Researcher: The target is a DNA alkylation repair enzyme from Bacillales, or possibly one domain of it: MYFAGIIADAKCMTEADFERWIDGAYFYMLSDYVVAVTLAETDIAQEVADKWIASGEELRISAGWSCYCWLLGSRPDVQFEESKIARMLDMVKETIHESPERTKSSMNNFVYTTAVSYVAFHDKAVLTAQAIGPVEMKRDNKKPAILLAADNIQKAVDKNQLGFKRKYVRC

The starting minibinder is: NQRRTYRIMLRSAIHFLRYFFGEFADEVEDVRKNSDDPEDVRDFIEDGREEFAEFLKAFPRMLKQFEKEEEEEEREREEEQ

Predicted structure:
């Protein structure tokens, strides 16, 4: 259930607001699920996310990739520049295994989300998921997490979820 | 102003909590179905508990910082008048 007032509130936020928020988001649940999802409600989302992906700071990078996942899952495909999405998939293919550990999760999720929610890129995203294979994310004091985008894409195919977009309403 | 963005942050965190519990329950069931070792389910639940505990520490600290910044901004505005 969504409320129109919540959407309007987030759209009034500025880039400076999001810079302040991301600086305080020292844990991935804050960066990826509080900050990034709120950024995805705004008209400045891609511009800010692009800066964060290029920033060199682990949780900013993670929030930028996560924001694209929230956008891809909720915004019409026409809002994305195709050449940019292709380059982002290539960047994941070329760099994910050498990326900061937390960003591996959001980058892997970008491949998955592109494959499921951006039908024109389904085939390229599947090839990307196959090329990166299992992605090992090291964790302190725990067994590594193994991220399997190709398997998760296949589960979504089996559930007839290709092309799914949600109306995303957040505050 | 900062009080408005603070309320937006609270609503986003509440939506995250609903998301987290739904996904976590599904993941626990997936581990149970796909593992022969009962320790895997326990380890997965403990991992989730630890990460959720970190969220519960981190989010209130973030809120406190923004409350402190708002109080400082109000004091500065009053001094400028």
């Amino acid at each position: 259930m969504y409320f129109a007032g919540i959407i309007a509130d987030a759209k009034c936020m500025t880039e400076a607001d999001f810079e302040r928020w991301i600086d305080g988001a020292y844990f991935y649940m804050l960066s990826d699920y509080v900050v990034a999802v709120t950024l995805a409600e705004t008209d400045i989302a891609q511009e800010v996310a692009d800066k964060w992906i290029a920033s060199g700071e682990e949780l900013r990078i993670s929030a930028g990739w996560s924001c694209y996942c929230w956008l891809l899952g909720s915004r019409p495909d026409v809002q994305f520049e195709e050449s940019k999405i292709a380059r982002m998939l290539d960047m994941v293919k070329e760099t994910i295994h050498e990326s900061p550990e937390r960003t591996k999760s959001s980058m892997n999720n970008f491949v998955y989300t592109t494959a499921v929610s951006y039908v024109a890129f389904h085939d390229k995203a599947v090839l990307t998921a196959q090329a990166i294979g299992p992605v090992e994310m090291k964790r302190d004091n725990k067994k590594p997490a193994i991220l399997l985008a190709a398997d998760n894409i296949q589960k979504a195919v089996d559930k007839n979820q290709l092309g799914f977009k949600r109306k995303y309403v957040r505050c | 102003n900062q009080r408005r963005t603070y309320r937006i942050m609270l609503r986003s965190a509440i939506h995250f909590l609903r998301y987290f519990f739904g996904e976590f329950a599904d993941e626990v069931e997936d581990v149970r179905k796909n593992s022969d070792d009962p320790e895997d389910v326990r380890d997965f639940i403990e991992d989730g508990r630890e990460e959720f505990a970190e969220f519960l520490k981190a989010f209130p600290r973030m809120l406190k910082q923004f409350e402190k910044e708002e109080e400082e901004e109000e004091r500065e505005r009053e001094e400028e008048q």

Modeller: All the structures and binding outcomes here come from computation, not measurement.

Researcher: Does E51I in the binder weaken or strengthen binding?

Modeller: It weakens predicted binding sharply. Glu51 hydrogen-bonds to the target's Tyr28 and lies against Tyr28 and Met29. Isoleucine cannot make that bond, which may be why the mutant has no reliable placement on the target.

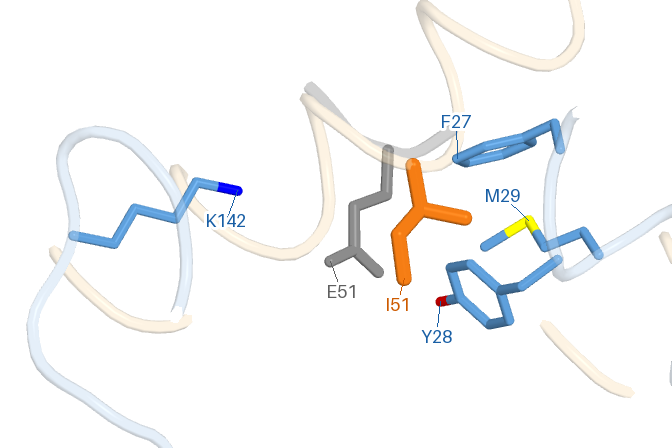
E51I overlaid on the earlier pose near Phe27, Tyr28 and Met29, with the old side chain gray, the new one orange and target residues blue. These views use one predicted model apiece and draw its polar contacts as dashes; the text counts only contacts that most of the models share.

Researcher: Does the R61G mutant bind more tightly than the incumbent, our best design so far?

Modeller: No, it is predicted to bind far less tightly, with no dependable pose. Arg61 only grazes the target's Tyr26, so contacts explain little. Glycine may destabilize the binder's second helix.

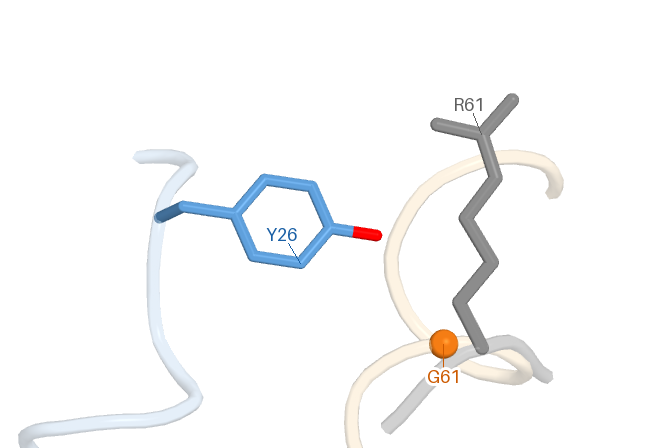
R61G beside the target's Tyr26.

Researcher: How would you describe the impact of R11S with E50R?

Modeller: Strongly negative, most likely, and the modelled pose becomes uncertain. Arg11 rests on the target's Ile6, and Glu50 forms a salt bridge with its Lys142. Serine has little reach, and arginine could repel the lysine, but either change might be responsible.

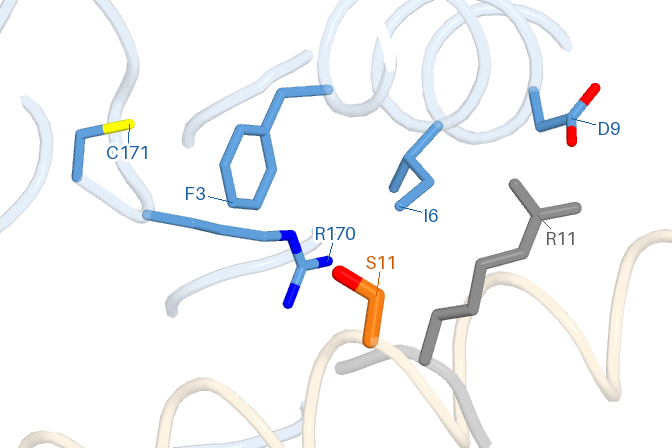
R11S near the target's Ile6, Asp9 and Arg170.

Researcher: Should M9F be avoided?

Modeller: Yes, predicted binding drops. Met9 sits against the target's Trp21. Phenylalanine keeps that contact and reaches Val34, but the binder's Phe59 loses the target's Leu30. The rigid ring may disturb neighboring packing, though with other contacts gained, the cause is unclear.

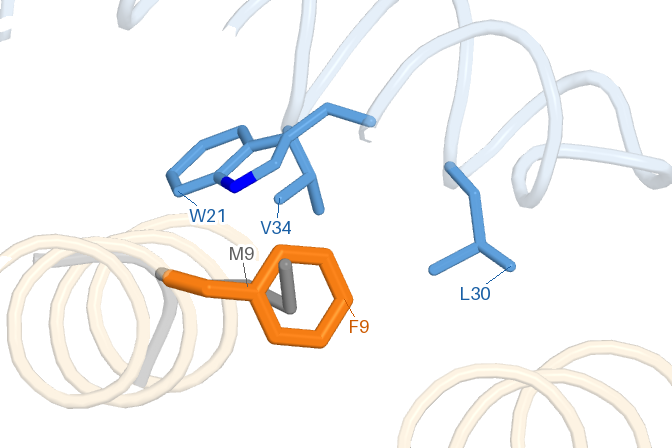
M9F with the target's Trp21, Leu30 and Val34.

Researcher: Does F59E strengthen binding or weaken it?

Modeller: It weakens it greatly in the prediction, leaving no trustworthy pose. Phe59, in the second helix, covers the target's Leu30. A charged carboxylate is probably a poor partner for that hydrophobic surface.

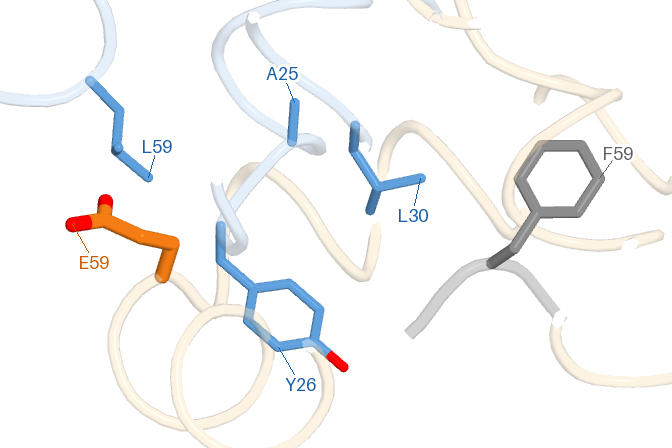
F59E overlaid on the earlier pose near the target's Tyr26 and Leu30.

Researcher: Does the H15F mutant bind more tightly than the incumbent?

Modeller: Yes, it is predicted to, and it becomes the incumbent. His15, in the first helix, leans only on the target's Arg170. Phenylalanine keeps that contact and adds Val37 and Trp70. A larger, nonpolar ring seems to suit this hydrophobic patch, even though the binder's Ser12 loses its hydrogen bond to the target's Thr38.

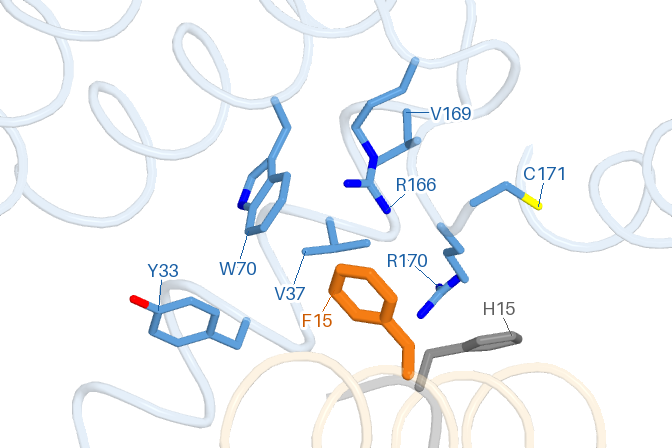
H15F among the target's Val37, Trp70 and Arg170.

Researcher: What is the impact of E51D?

Modeller: Positive, most likely, so it is carried forward. Aspartate retains the hydrogen bond to the target's Tyr28, and its packing shifts toward Phe27. The binder's Ser12 also regains its bond to Thr38. Set beside the isoleucine mutant, this suggests that position 51 needs a hydrogen-bond acceptor, and that the shorter one fits better.

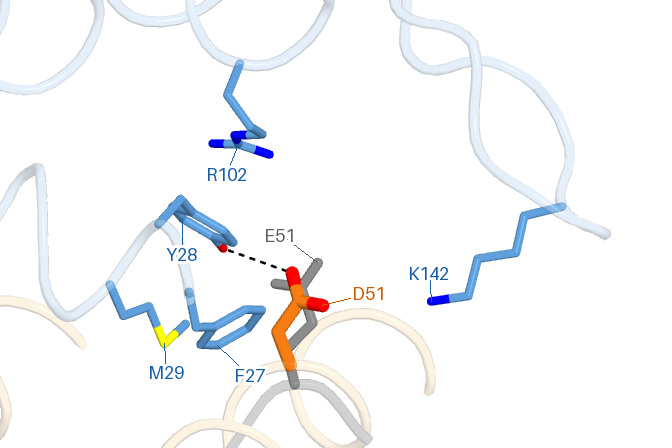
E51D next to the target's Phe27, Tyr28 and Met29.

Researcher: Should D26E with F66L be avoided?

Modeller: No, the pair boosts predicted binding, and both changes join the incumbent. Binder position 26 has no lasting target contact with either side chain. Phe66 lies against the target's Arg20 and Trp21, while leucine touches only Trp21. The smaller side chain may settle there more easily, but this mutant alone cannot separate the two changes.

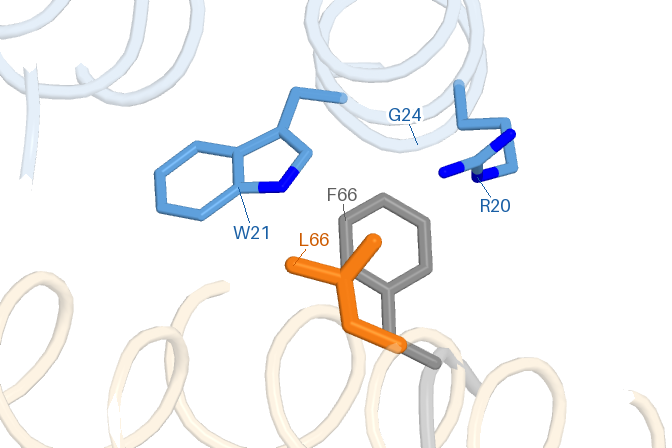
F66L near the target's Arg20, Trp21 and Gly24.

Researcher: Does E23Q weaken or strengthen binding?

Modeller: Neither; predicted binding holds steady, and the incumbent stays. Neither Glu23 nor glutamine engages the target consistently. A salt bridge from the binder's Asp30 to the target's Lys155 disappears, apparently at little cost.

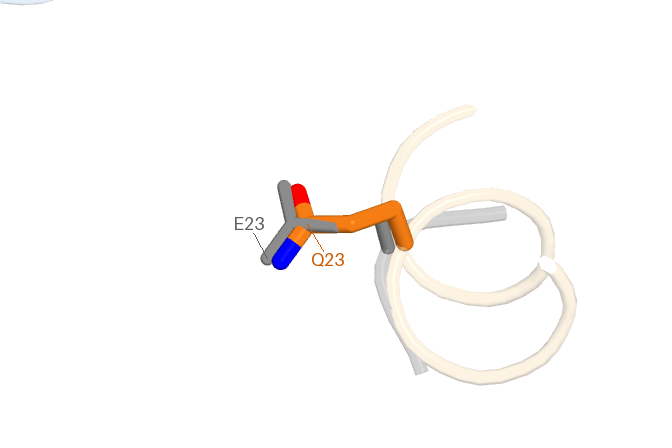
E23Q, with no target residue close enough to be drawn.

Researcher: Does the mutant with F20W and E29Q bind more tightly than the incumbent?

Modeller: No, it is expected to bind about as tightly, so neither change is kept. Tryptophan rests on the target's Met29 just as Phe20 does, and its larger ring finds no new partner. Binder position 29 has no regular target contact before or after.

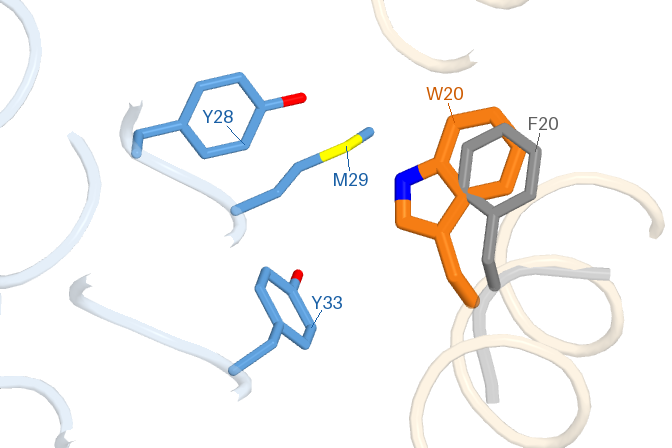
F20W by the target's Tyr28, Met29 and Tyr33.

Researcher: How would you describe the impact of F16G?

Modeller: Very negative, most likely. Phe16 packs against the target's Met29 and Tyr33, whereas glycine scarcely brushes Tyr33. Removing the ring probably leaves a hollow in the interface, and glycine may also loosen the first helix.

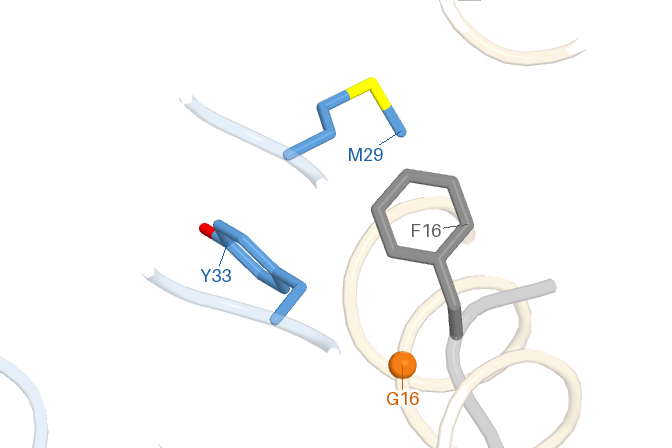
F16G opposite the target's Met29 and Tyr33.

Researcher: Should F16A be avoided?

Modeller: Yes, computed binding drops, though less than with glycine. Alanine still touches the target's Tyr33 but loses Met29. Its methyl group and preference for helices may soften the loss, yet both mutants suggest that this site needs the bulk of the ring.

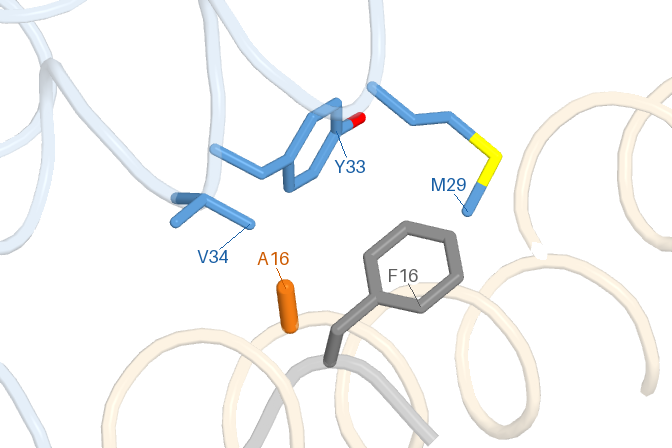
F16A with the target's Met29, Tyr33 and Val34.

Researcher: Does T5Q with E78A strengthen or weaken binding?

Modeller: The pair weakens predicted binding. Thr5 hardly meets the target's Trp21, while glutamine hydrogen-bonds to both Asp17 and Trp21. However, the binder's Arg4, Ile8 and Arg11 lose packing on the target's Cys12, Thr38 and Arg170, respectively. The new bonds may come at the expense of the first helix's fit. Position 78 has no steady contact either way, but its change cannot be excluded as a cause.

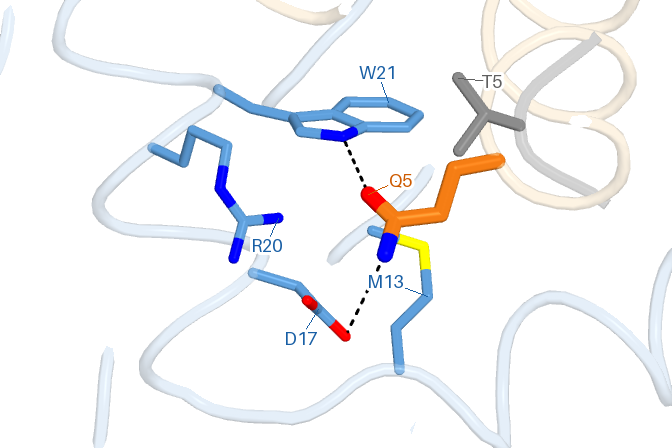
T5Q near the target's Met13, Asp17 and Trp21.

Researcher: Does the L66F mutant bind more tightly than the incumbent?

Modeller: No, far less tightly, according to the prediction. Both side chains touch the target's Trp21, but with phenylalanine the binder's Arg61 loses the target's Tyr26. The bulkier ring may nudge the second helix out of place. Since Glu26 remains in the binder, this reversal points to Leu66 as the useful half of the earlier pair.

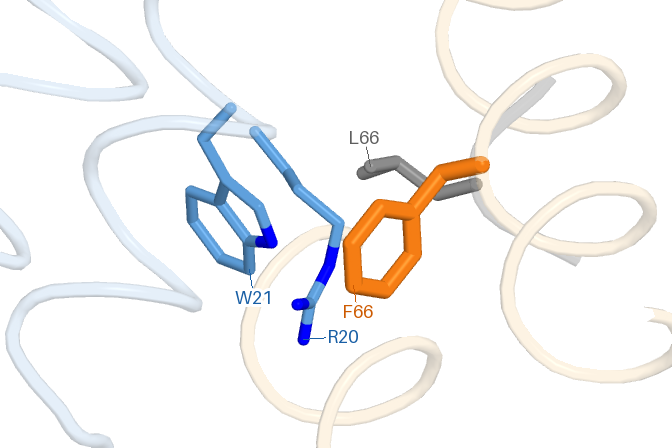
L66F beside the target's Arg20 and Trp21.

Researcher: What impact does I8G have?

Modeller: A large negative one, most likely. Ile8 nestles among the target's Asp9, Met13, Trp21 and Thr38. Glycine gives up all that packing and makes only a backbone hydrogen bond to Arg170. The binder's Arg7 also loses its salt bridge to Asp9. The isoleucine appears to anchor this end of the first helix.

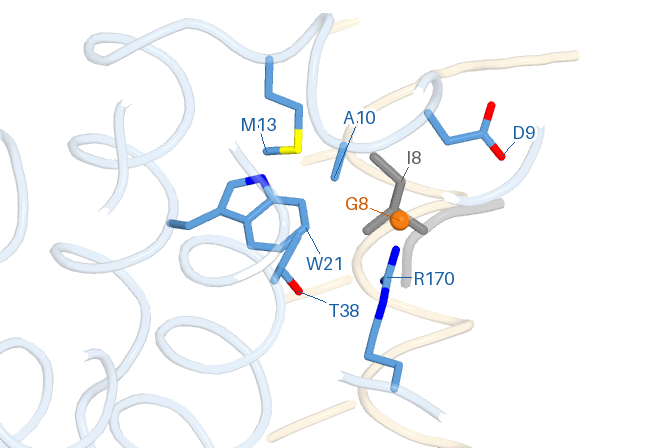
I8G among the target's Asp9, Met13, Trp21 and Thr38.

Researcher: Should E50S with E54H be avoided?

Modeller: Yes, predicted binding falls. Serine gives up Glu50's salt bridge to the target's Lys142, while histidine lies against the target's Phe27 much as Glu54 does. The lost charge pair is a plausible cause and would fit the earlier mutant containing E50R, but neither mutant changes position 50 alone.

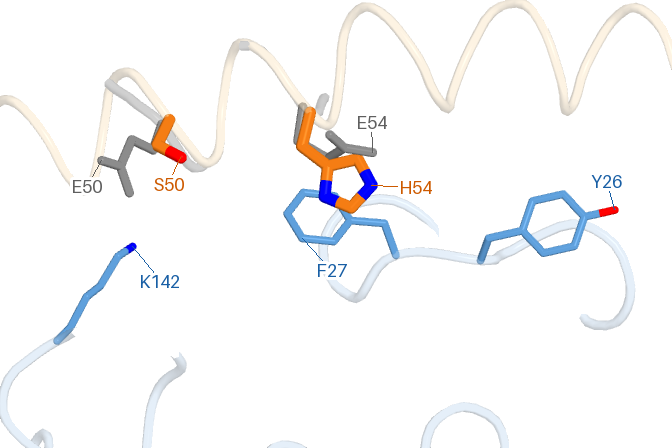
E50S and E54H near the target's Tyr26, Phe27 and Lys142.

Researcher: Which design is best overall?

Modeller: The one carrying H15F, D26E, E51D and F66L. It is predicted to bind far better than the starting design, with a confidently modelled interface. Its sequence is: NQRRTYRIMLRSAIFFLRYFFGEFAEEVEDVRKNSDDPEDVRDFIEDGREDFAEFLKAFPRMLKQLEKEEEEEEREREEEQ

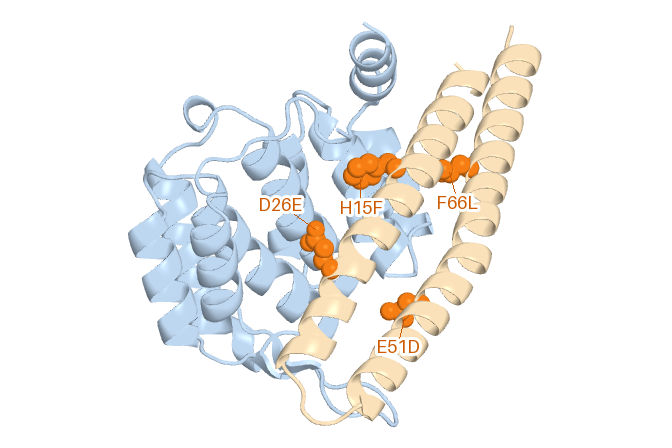
The final complex, with the target pale blue, the binder pale orange and side chains that differ from the start as orange spheres.

Researcher: What does this target want from a binder?

Modeller: The predictions favor well-fitted hydrophobic side chains on both helices. On the first, Ile8 packs against the target's Met13 and Trp21, Phe15 against Val37 and Trp70, and Phe16 against Met29 and Tyr33. On the second, Phe59 covers the target's Leu30. Size matters around the target's Trp21, where the binder's Met9 and Leu66 both fare better than phenylalanine.

Among polar contacts, the predictions favor a short acidic side chain at binder position 51, hydrogen-bonded to the target's Tyr28. More tentatively, they favor keeping Glu50 opposite the target's Lys142 and Arg11 against its Ile6. Binder positions 20, 23 and 29 seem to tolerate conservative changes.

They argue against glycine at helical positions 8, 16 and 61, alanine at 16, a negative charge at 59 and isoleucine at 51. Added bulk or extra hydrogen bonds offer no assurance of better predicted binding, especially when neighboring contacts are lost.